# Editing a nanobody against rubredoxin

The target is bacterial rubredoxin: MAHPEEMYRCQTVNCGYVYDPDRGDRKGKIPKGTAFEDLPDDWKCPICGASKKAFRPLAGPGSVG

The starting nanobody, numbered sequentially along its chain: QVQLVESGGGLVQAGGSLRLSCAASGFTFSRGLFRWYRQAPGKEREWVAAIDVSYGTTYYADSVKGRFTISRDNAKNTVYLQMNSLKPEDTAVYYCNVIDYDYGYYAREYWGQGTQVTVSA

All structures and outcomes here are computed by a prediction model, not measured, and real binding may differ.

## Trial 1: arginine 31 to tyrosine

The binder's Arg31, in CDR1, rests against target Met1. The edit is predicted to destabilize the complex. The model cannot place the variant reliably, so contacts offer no explanation.

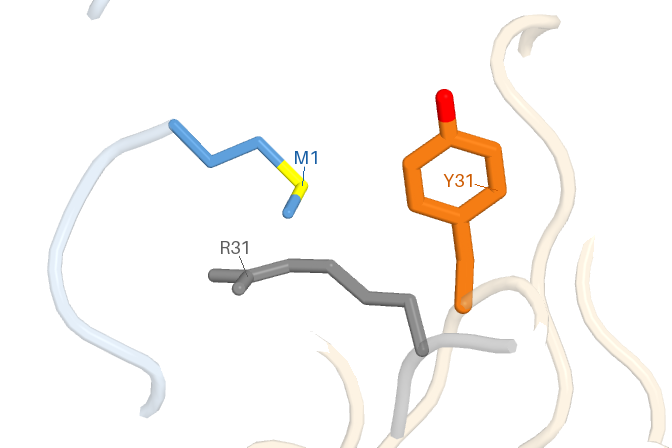
Arginine 31 to tyrosine beside target Met1, with the old side chain gray, the new one orange and target residues blue. Dashes in these pictures mark polar contacts in a single prediction; some don't hold up in repeat predictions, and the text doesn't count them.

## Trial 2: isoleucine 99 to glutamate

In CDR3, Ile99 lies against target Arg9. By the model, this variant is less likely to bind, and its position is uncertain. Glutamate could pair with arginine, but burying a charge may cost more than it returns.

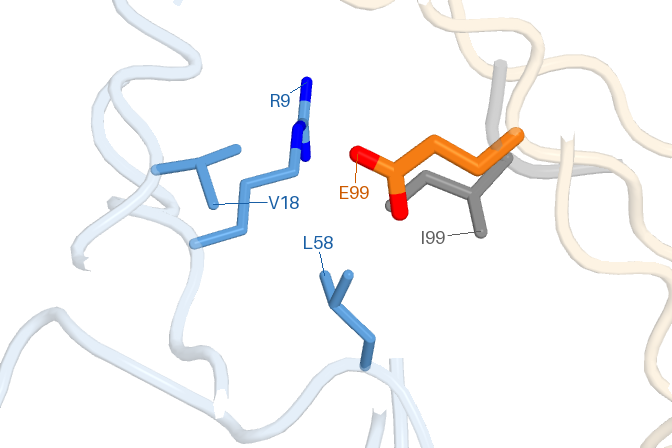
Isoleucine 99 to glutamate, overlaid on the earlier pose, with target Arg9, Val18 and Leu58.

## Trial 3: arginine 31 to tyrosine, alanine 107 to glutamate

Arg31 touches target Met1, while the backbone of CDR3's Ala107 hydrogen-bonds to target Arg9 and Gly16. Together the edits are predicted to destabilize the complex. No dependable arrangement emerges, and since Tyr31 already loses alone, glutamate's effect is unclear.

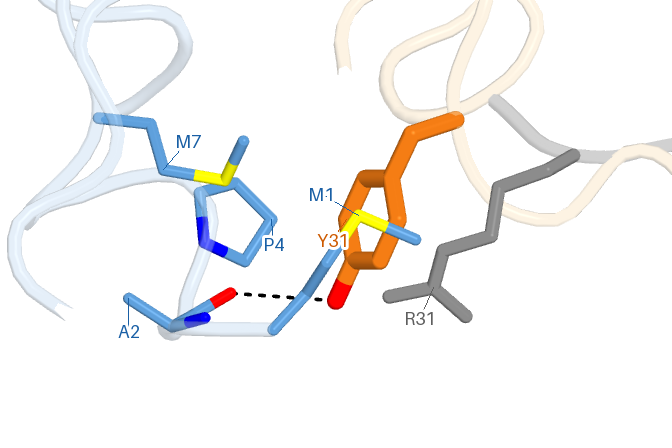
Arginine 31 to tyrosine near target Met1, Ala2, Pro4 and Met7.

## Trial 4: tyrosine 101 to leucine

CDR3's Tyr101 contacts target Met1 and Leu58. With leucine, the model finds binding far more likely, making this the best design so far.

Leu101 keeps only Met1. Elsewhere, binder Trp47 gains target Ala59, Arg35 reaches target Gly65, and Tyr37 moves a backbone-directed hydrogen bond from target Ser63 to Gly65. The smaller side chain may let the whole binding face settle better.

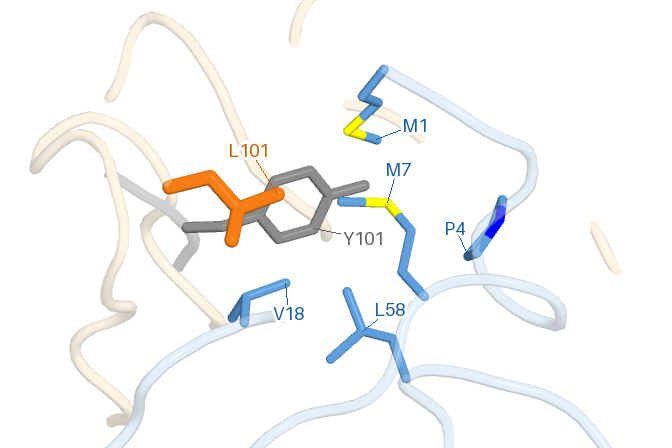
Tyrosine 101 to leucine among target Met1, Pro4, Met7, Val18 and Leu58.

## Trial 5: leucine 33 to tryptophan, tyrosine 105 to glutamine

CDR1's Leu33 sits against target Pro4 and Leu58. CDR3's Tyr105 touches target Tyr17 and Arg23 and pairs backbones with Val18. The pair of edits is predicted to destabilize the complex greatly, leaving no reliable placement. Tryptophan may be too bulky, though either edit could be responsible.

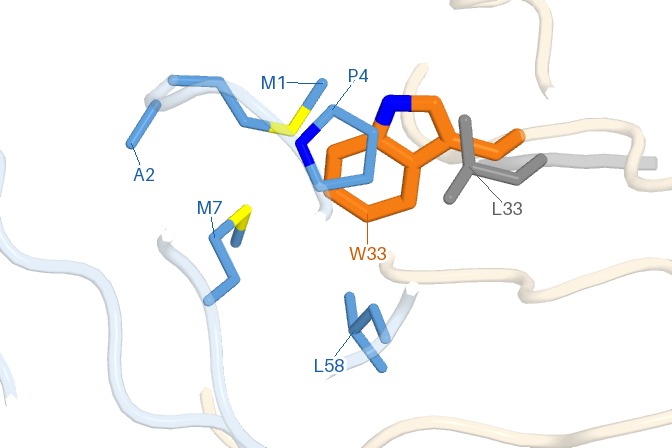
Leucine 33 to tryptophan near target Met1, Ala2, Pro4, Met7 and Leu58.

## Trial 6: aspartate 52 to tryptophan, glycine 104 to alanine

CDR2's Asp52 grazes target Met1, and the backbone of CDR3's Gly104 hydrogen-bonds to target Arg23. Binding becomes less likely, by the model. Trp52 covers target Met1 and Pro4, but Ala104 holds no lasting contact, and contacts with target Val64 and Gly65 are lost. The loop may need glycine's flexibility, or tryptophan may crowd the interface.

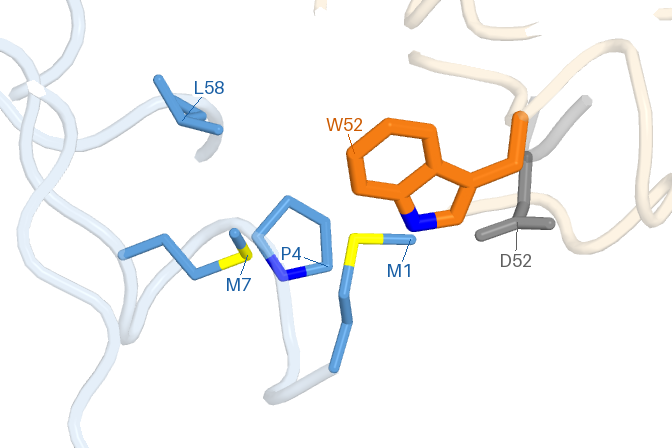
Aspartate 52 to tryptophan with target Met1, Pro4, Met7 and Leu58.

## Trial 7: tyrosine 59 to threonine, alanine 107 to glutamine

CDR2's Tyr59 leans on target His3 and Pro4, while Ala107 pairs backbones with target Gly16. The model predicts a destabilized complex. Thr59 only skims the target. Gln107 touches target Val18, but the backbone bonds from binder positions 105 and 107 disappear, a plausible cause alongside the missing ring.

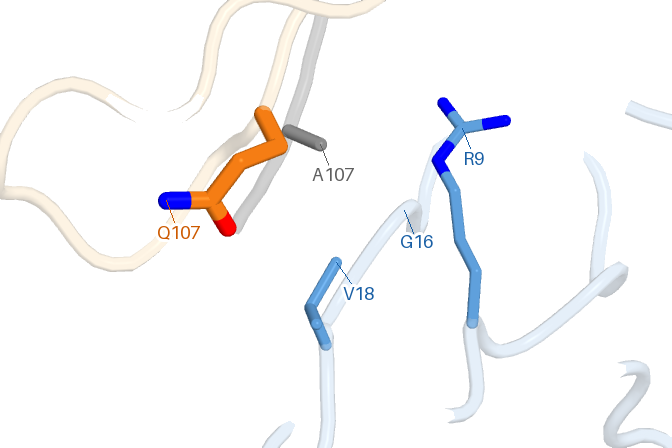
Alanine 107 to glutamine beside target Arg9, Gly16 and Val18.

## Trial 8: arginine 35 to aspartate, glycine 104 to phenylalanine

CDR1's Arg35 hydrogen-bonds to the backbone of target Leu58 and touches Gly65. Gly104 bonds to target Arg23. This variant is much less likely to bind, by the model, which cannot settle on a placement. Aspartate cannot replace arginine as a hydrogen-bond donor, and phenylalanine may strain the loop.

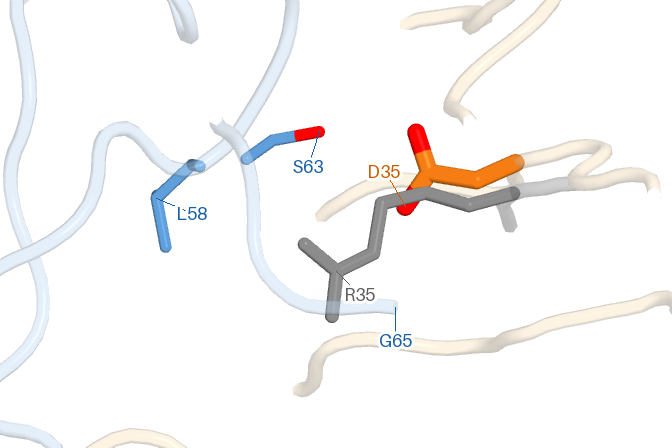
Arginine 35 to aspartate near target Leu58, Ser63 and Gly65.

## Trial 9: isoleucine 99 to leucine, tyrosine 106 to isoleucine

Ile99 now only brushes target Arg9 and Leu58, and CDR3's Tyr106 skims target Cys15 through Val18. These edits are predicted to stabilize the complex, and both join the best design so far.

Leu99 sits firmly against Arg9 and Leu58, while Ile106 nestles against target Gly16, Tyr17 and Ile47. Closer nonpolar fit probably helps, though the credit cannot be divided.

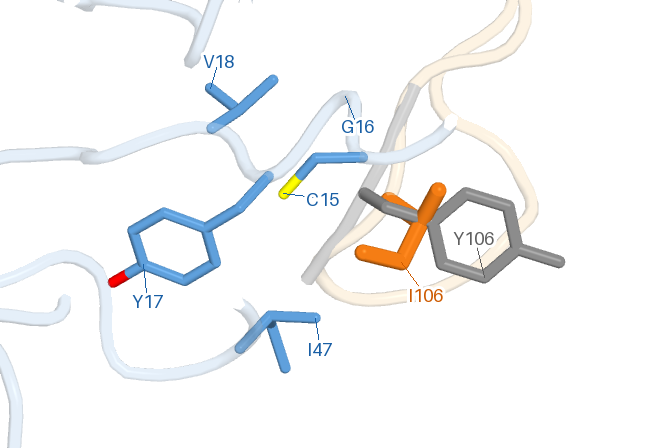
Tyrosine 106 to isoleucine with target Cys15, Gly16, Tyr17, Val18 and Ile47.

## Trial 10: arginine 31 to tryptophan

Here Arg31 makes only glancing contact with target Met1. Tryptophan leaves the binder less likely to bind, by the model. Trp31 reaches target Met1 and Leu58, but binder Leu33 loses Leu58 and Glu109 loses close contact with target Arg9. The ring seems to compete with established contacts.

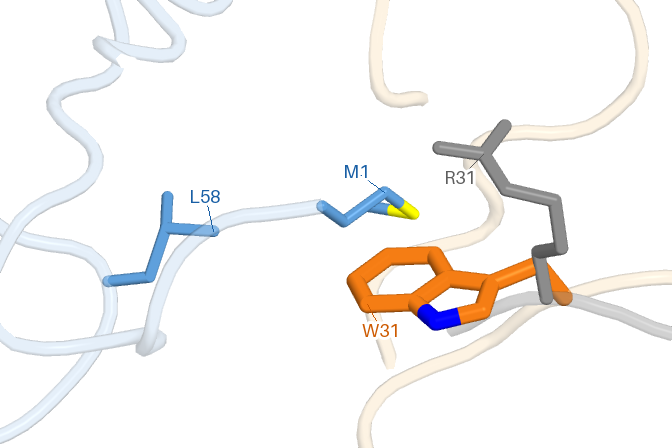
Arginine 31 to tryptophan beside target Met1 and Leu58.

## Trial 11: alanine 107 to threonine

Ala107 shares a backbone hydrogen bond with target Gly16. Threonine is predicted to destabilize the complex. It keeps that bond, adds bonds to target Arg9 and Gly16, and touches Val18, yet binder Ile106 loses Gly16. As with the other replacements here, extra bulk may disturb the loop's fit.

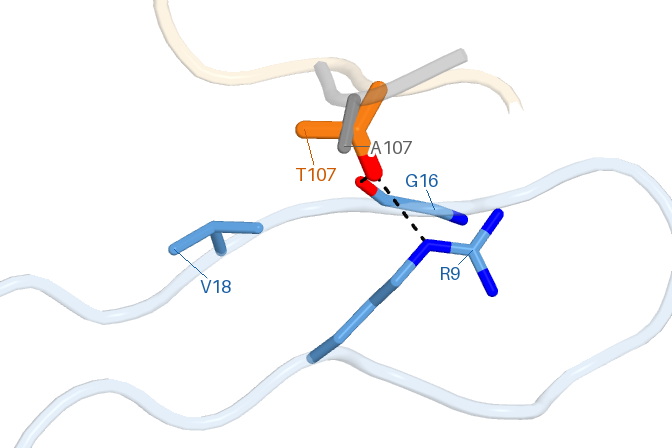
Alanine 107 to threonine with target Arg9, Gly16 and Val18.

## Trial 12: arginine 35 to serine, tyrosine 59 to phenylalanine

Arg35 bonds to target Leu58 and touches Gly65, while Tyr59 meets target His3 and Pro4. The model rates binding less likely. Ser35 makes no consistent contact, Phe59 shifts to target Pro4 and Glu5, and binder Ile106 loses target Ile47. Serine is probably too short, though the missing hydroxyl at 59 may also matter.

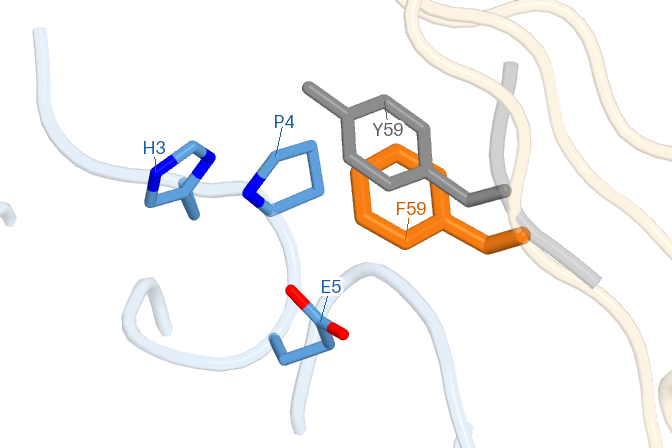
Tyrosine 59 to phenylalanine beside target His3, Pro4 and Glu5.

## Trial 13: arginine 35 to valine, leucine 99 to aspartate

Both Arg35 and Leu99 contact target Leu58, with Leu99 also against target Arg9. A large destabilization is predicted, and the binder's position becomes uncertain. Valine removes a hydrogen-bond donor, and aspartate, like glutamate before, puts charge where a nonpolar group seems preferred.

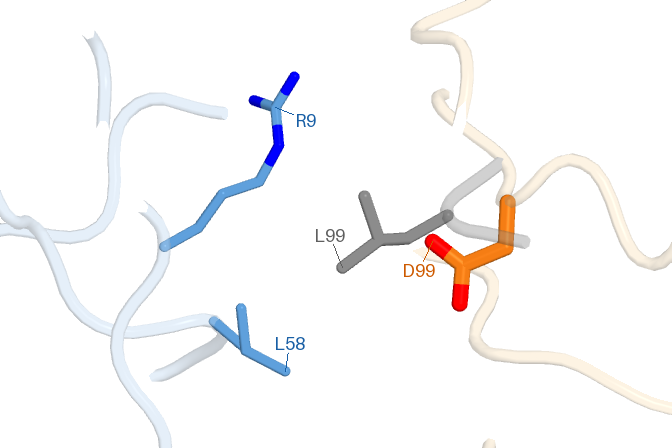
Leucine 99 to aspartate, superposed on the earlier pose, with target Arg9 and Leu58.

## Trial 14: leucine 101 to phenylalanine, isoleucine 106 to proline

Leu101 touches target Met1, and Ile106 contacts target Gly16, Tyr17 and Ile47. By the model, the variant is far less likely to bind. The binder shifts, Phe101 meets target Met7, Pro106 makes only faint contact, and backbone bonds from binder Gly104 and Tyr105 vanish. Proline may distort CDR3, while a ring at 101 may restore crowding.

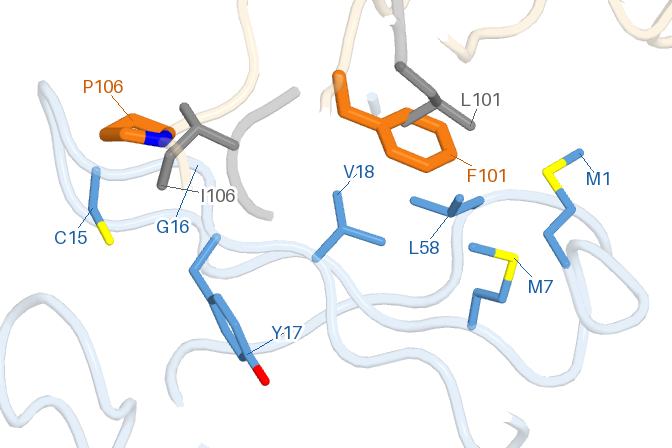
Leucine 101 to phenylalanine and isoleucine 106 to proline, with target Met1, Met7, Cys15 through Val18, and Leu58.

## Trial 15: leucine 33 to phenylalanine, tyrosine 59 to isoleucine

Leu33 contacts target Pro4 and Leu58, and Tyr59 covers target His3 and Pro4. The edits are predicted to destabilize the complex severely. Phe33 adds target Ala59, but Ile59 touches only target Glu5, and contacts with target Ser63 and Gly65 drop away. Bulk at 33 or the lost ring at 59 may tilt the binder.

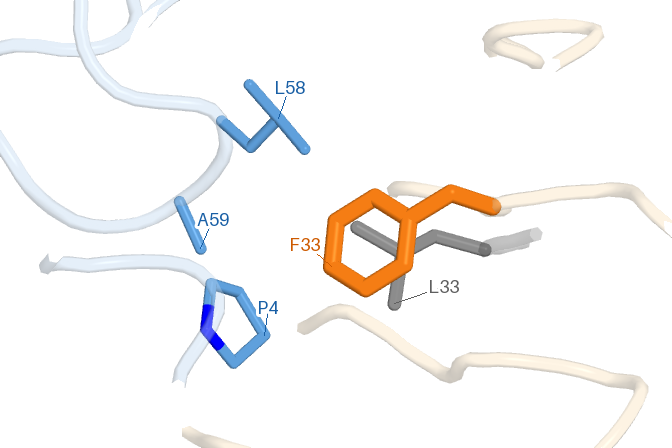
Leucine 33 to phenylalanine against target Pro4, Leu58 and Ala59.

## Trial 16: aspartate 52 to valine, tyrosine 105 to lysine

Asp52 scarcely reaches target Met1. Tyr105 lies against target Tyr17 and Arg23 and pairs backbones with Val18. The model finds this variant more likely to bind, so both edits are kept.

Val52 contacts target Met1 and Pro4, and Lys105 preserves tyrosine's contacts. Binder Trp47 gains target Pro61 and Ala107 regains its bond to target Arg9, although contacts with target Gly65 go. Valine may suit this nonpolar patch without tryptophan's bulk, but neither edit is tested alone.

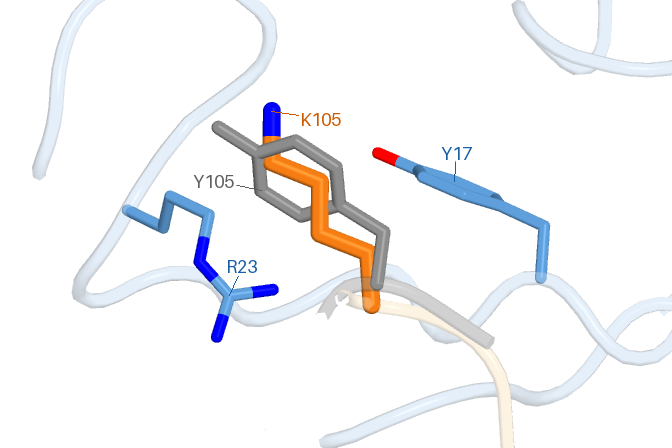
Tyrosine 105 to lysine beside target Tyr17 and Arg23.

## What this target wants from a binder

The best design overall carries Val52, Leu99, Leu101, Lys105 and Ile106, and is predicted to be far more likely to bind than the start, with a confidently modelled interface.

Its sequence: QVQLVESGGGLVQAGGSLRLSCAASGFTFSRGLFRWYRQAPGKEREWVAAIVVSYGTTYYADSVKGRFTISRDNAKNTVYLQMNSLKPEDTAVYYCNVLDLDYGKIAREYWGQGTQVTVSA

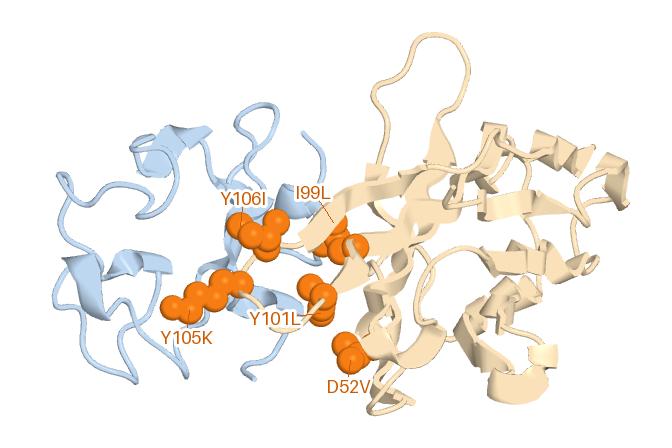
The final complex, with the target pale blue, the binder pale orange and changed side chains as orange spheres.

The predictions favor modest aliphatic side chains at binder positions 33, 52, 99 and 101, around target Met1, Pro4 and Leu58, and isoleucine at 106 against target Gly16 and Tyr17. They also favor backbone pairing from binder 105 and 107 to target Val18 and Gly16, with lysine tolerated at 105 and alanine preferred at 107.

Binder Arg35 donates a hydrogen bond to target Leu58's backbone, and Tyr59 bonds to target His3. Every variant replacing either, or Gly104, fares worse, though always with a second edit. Binder Glu109 forms a salt bridge with target Arg9, while framework Tyr37 and Trp47 cover the target's C-terminal stretch. These three positions are never edited.

The predictions argue against aromatic rings at binder 31 and 101 and negative charge at 99 and, less conclusively, against rings at 33 and proline at 106. Added contacts are a poor guide when they displace existing ones.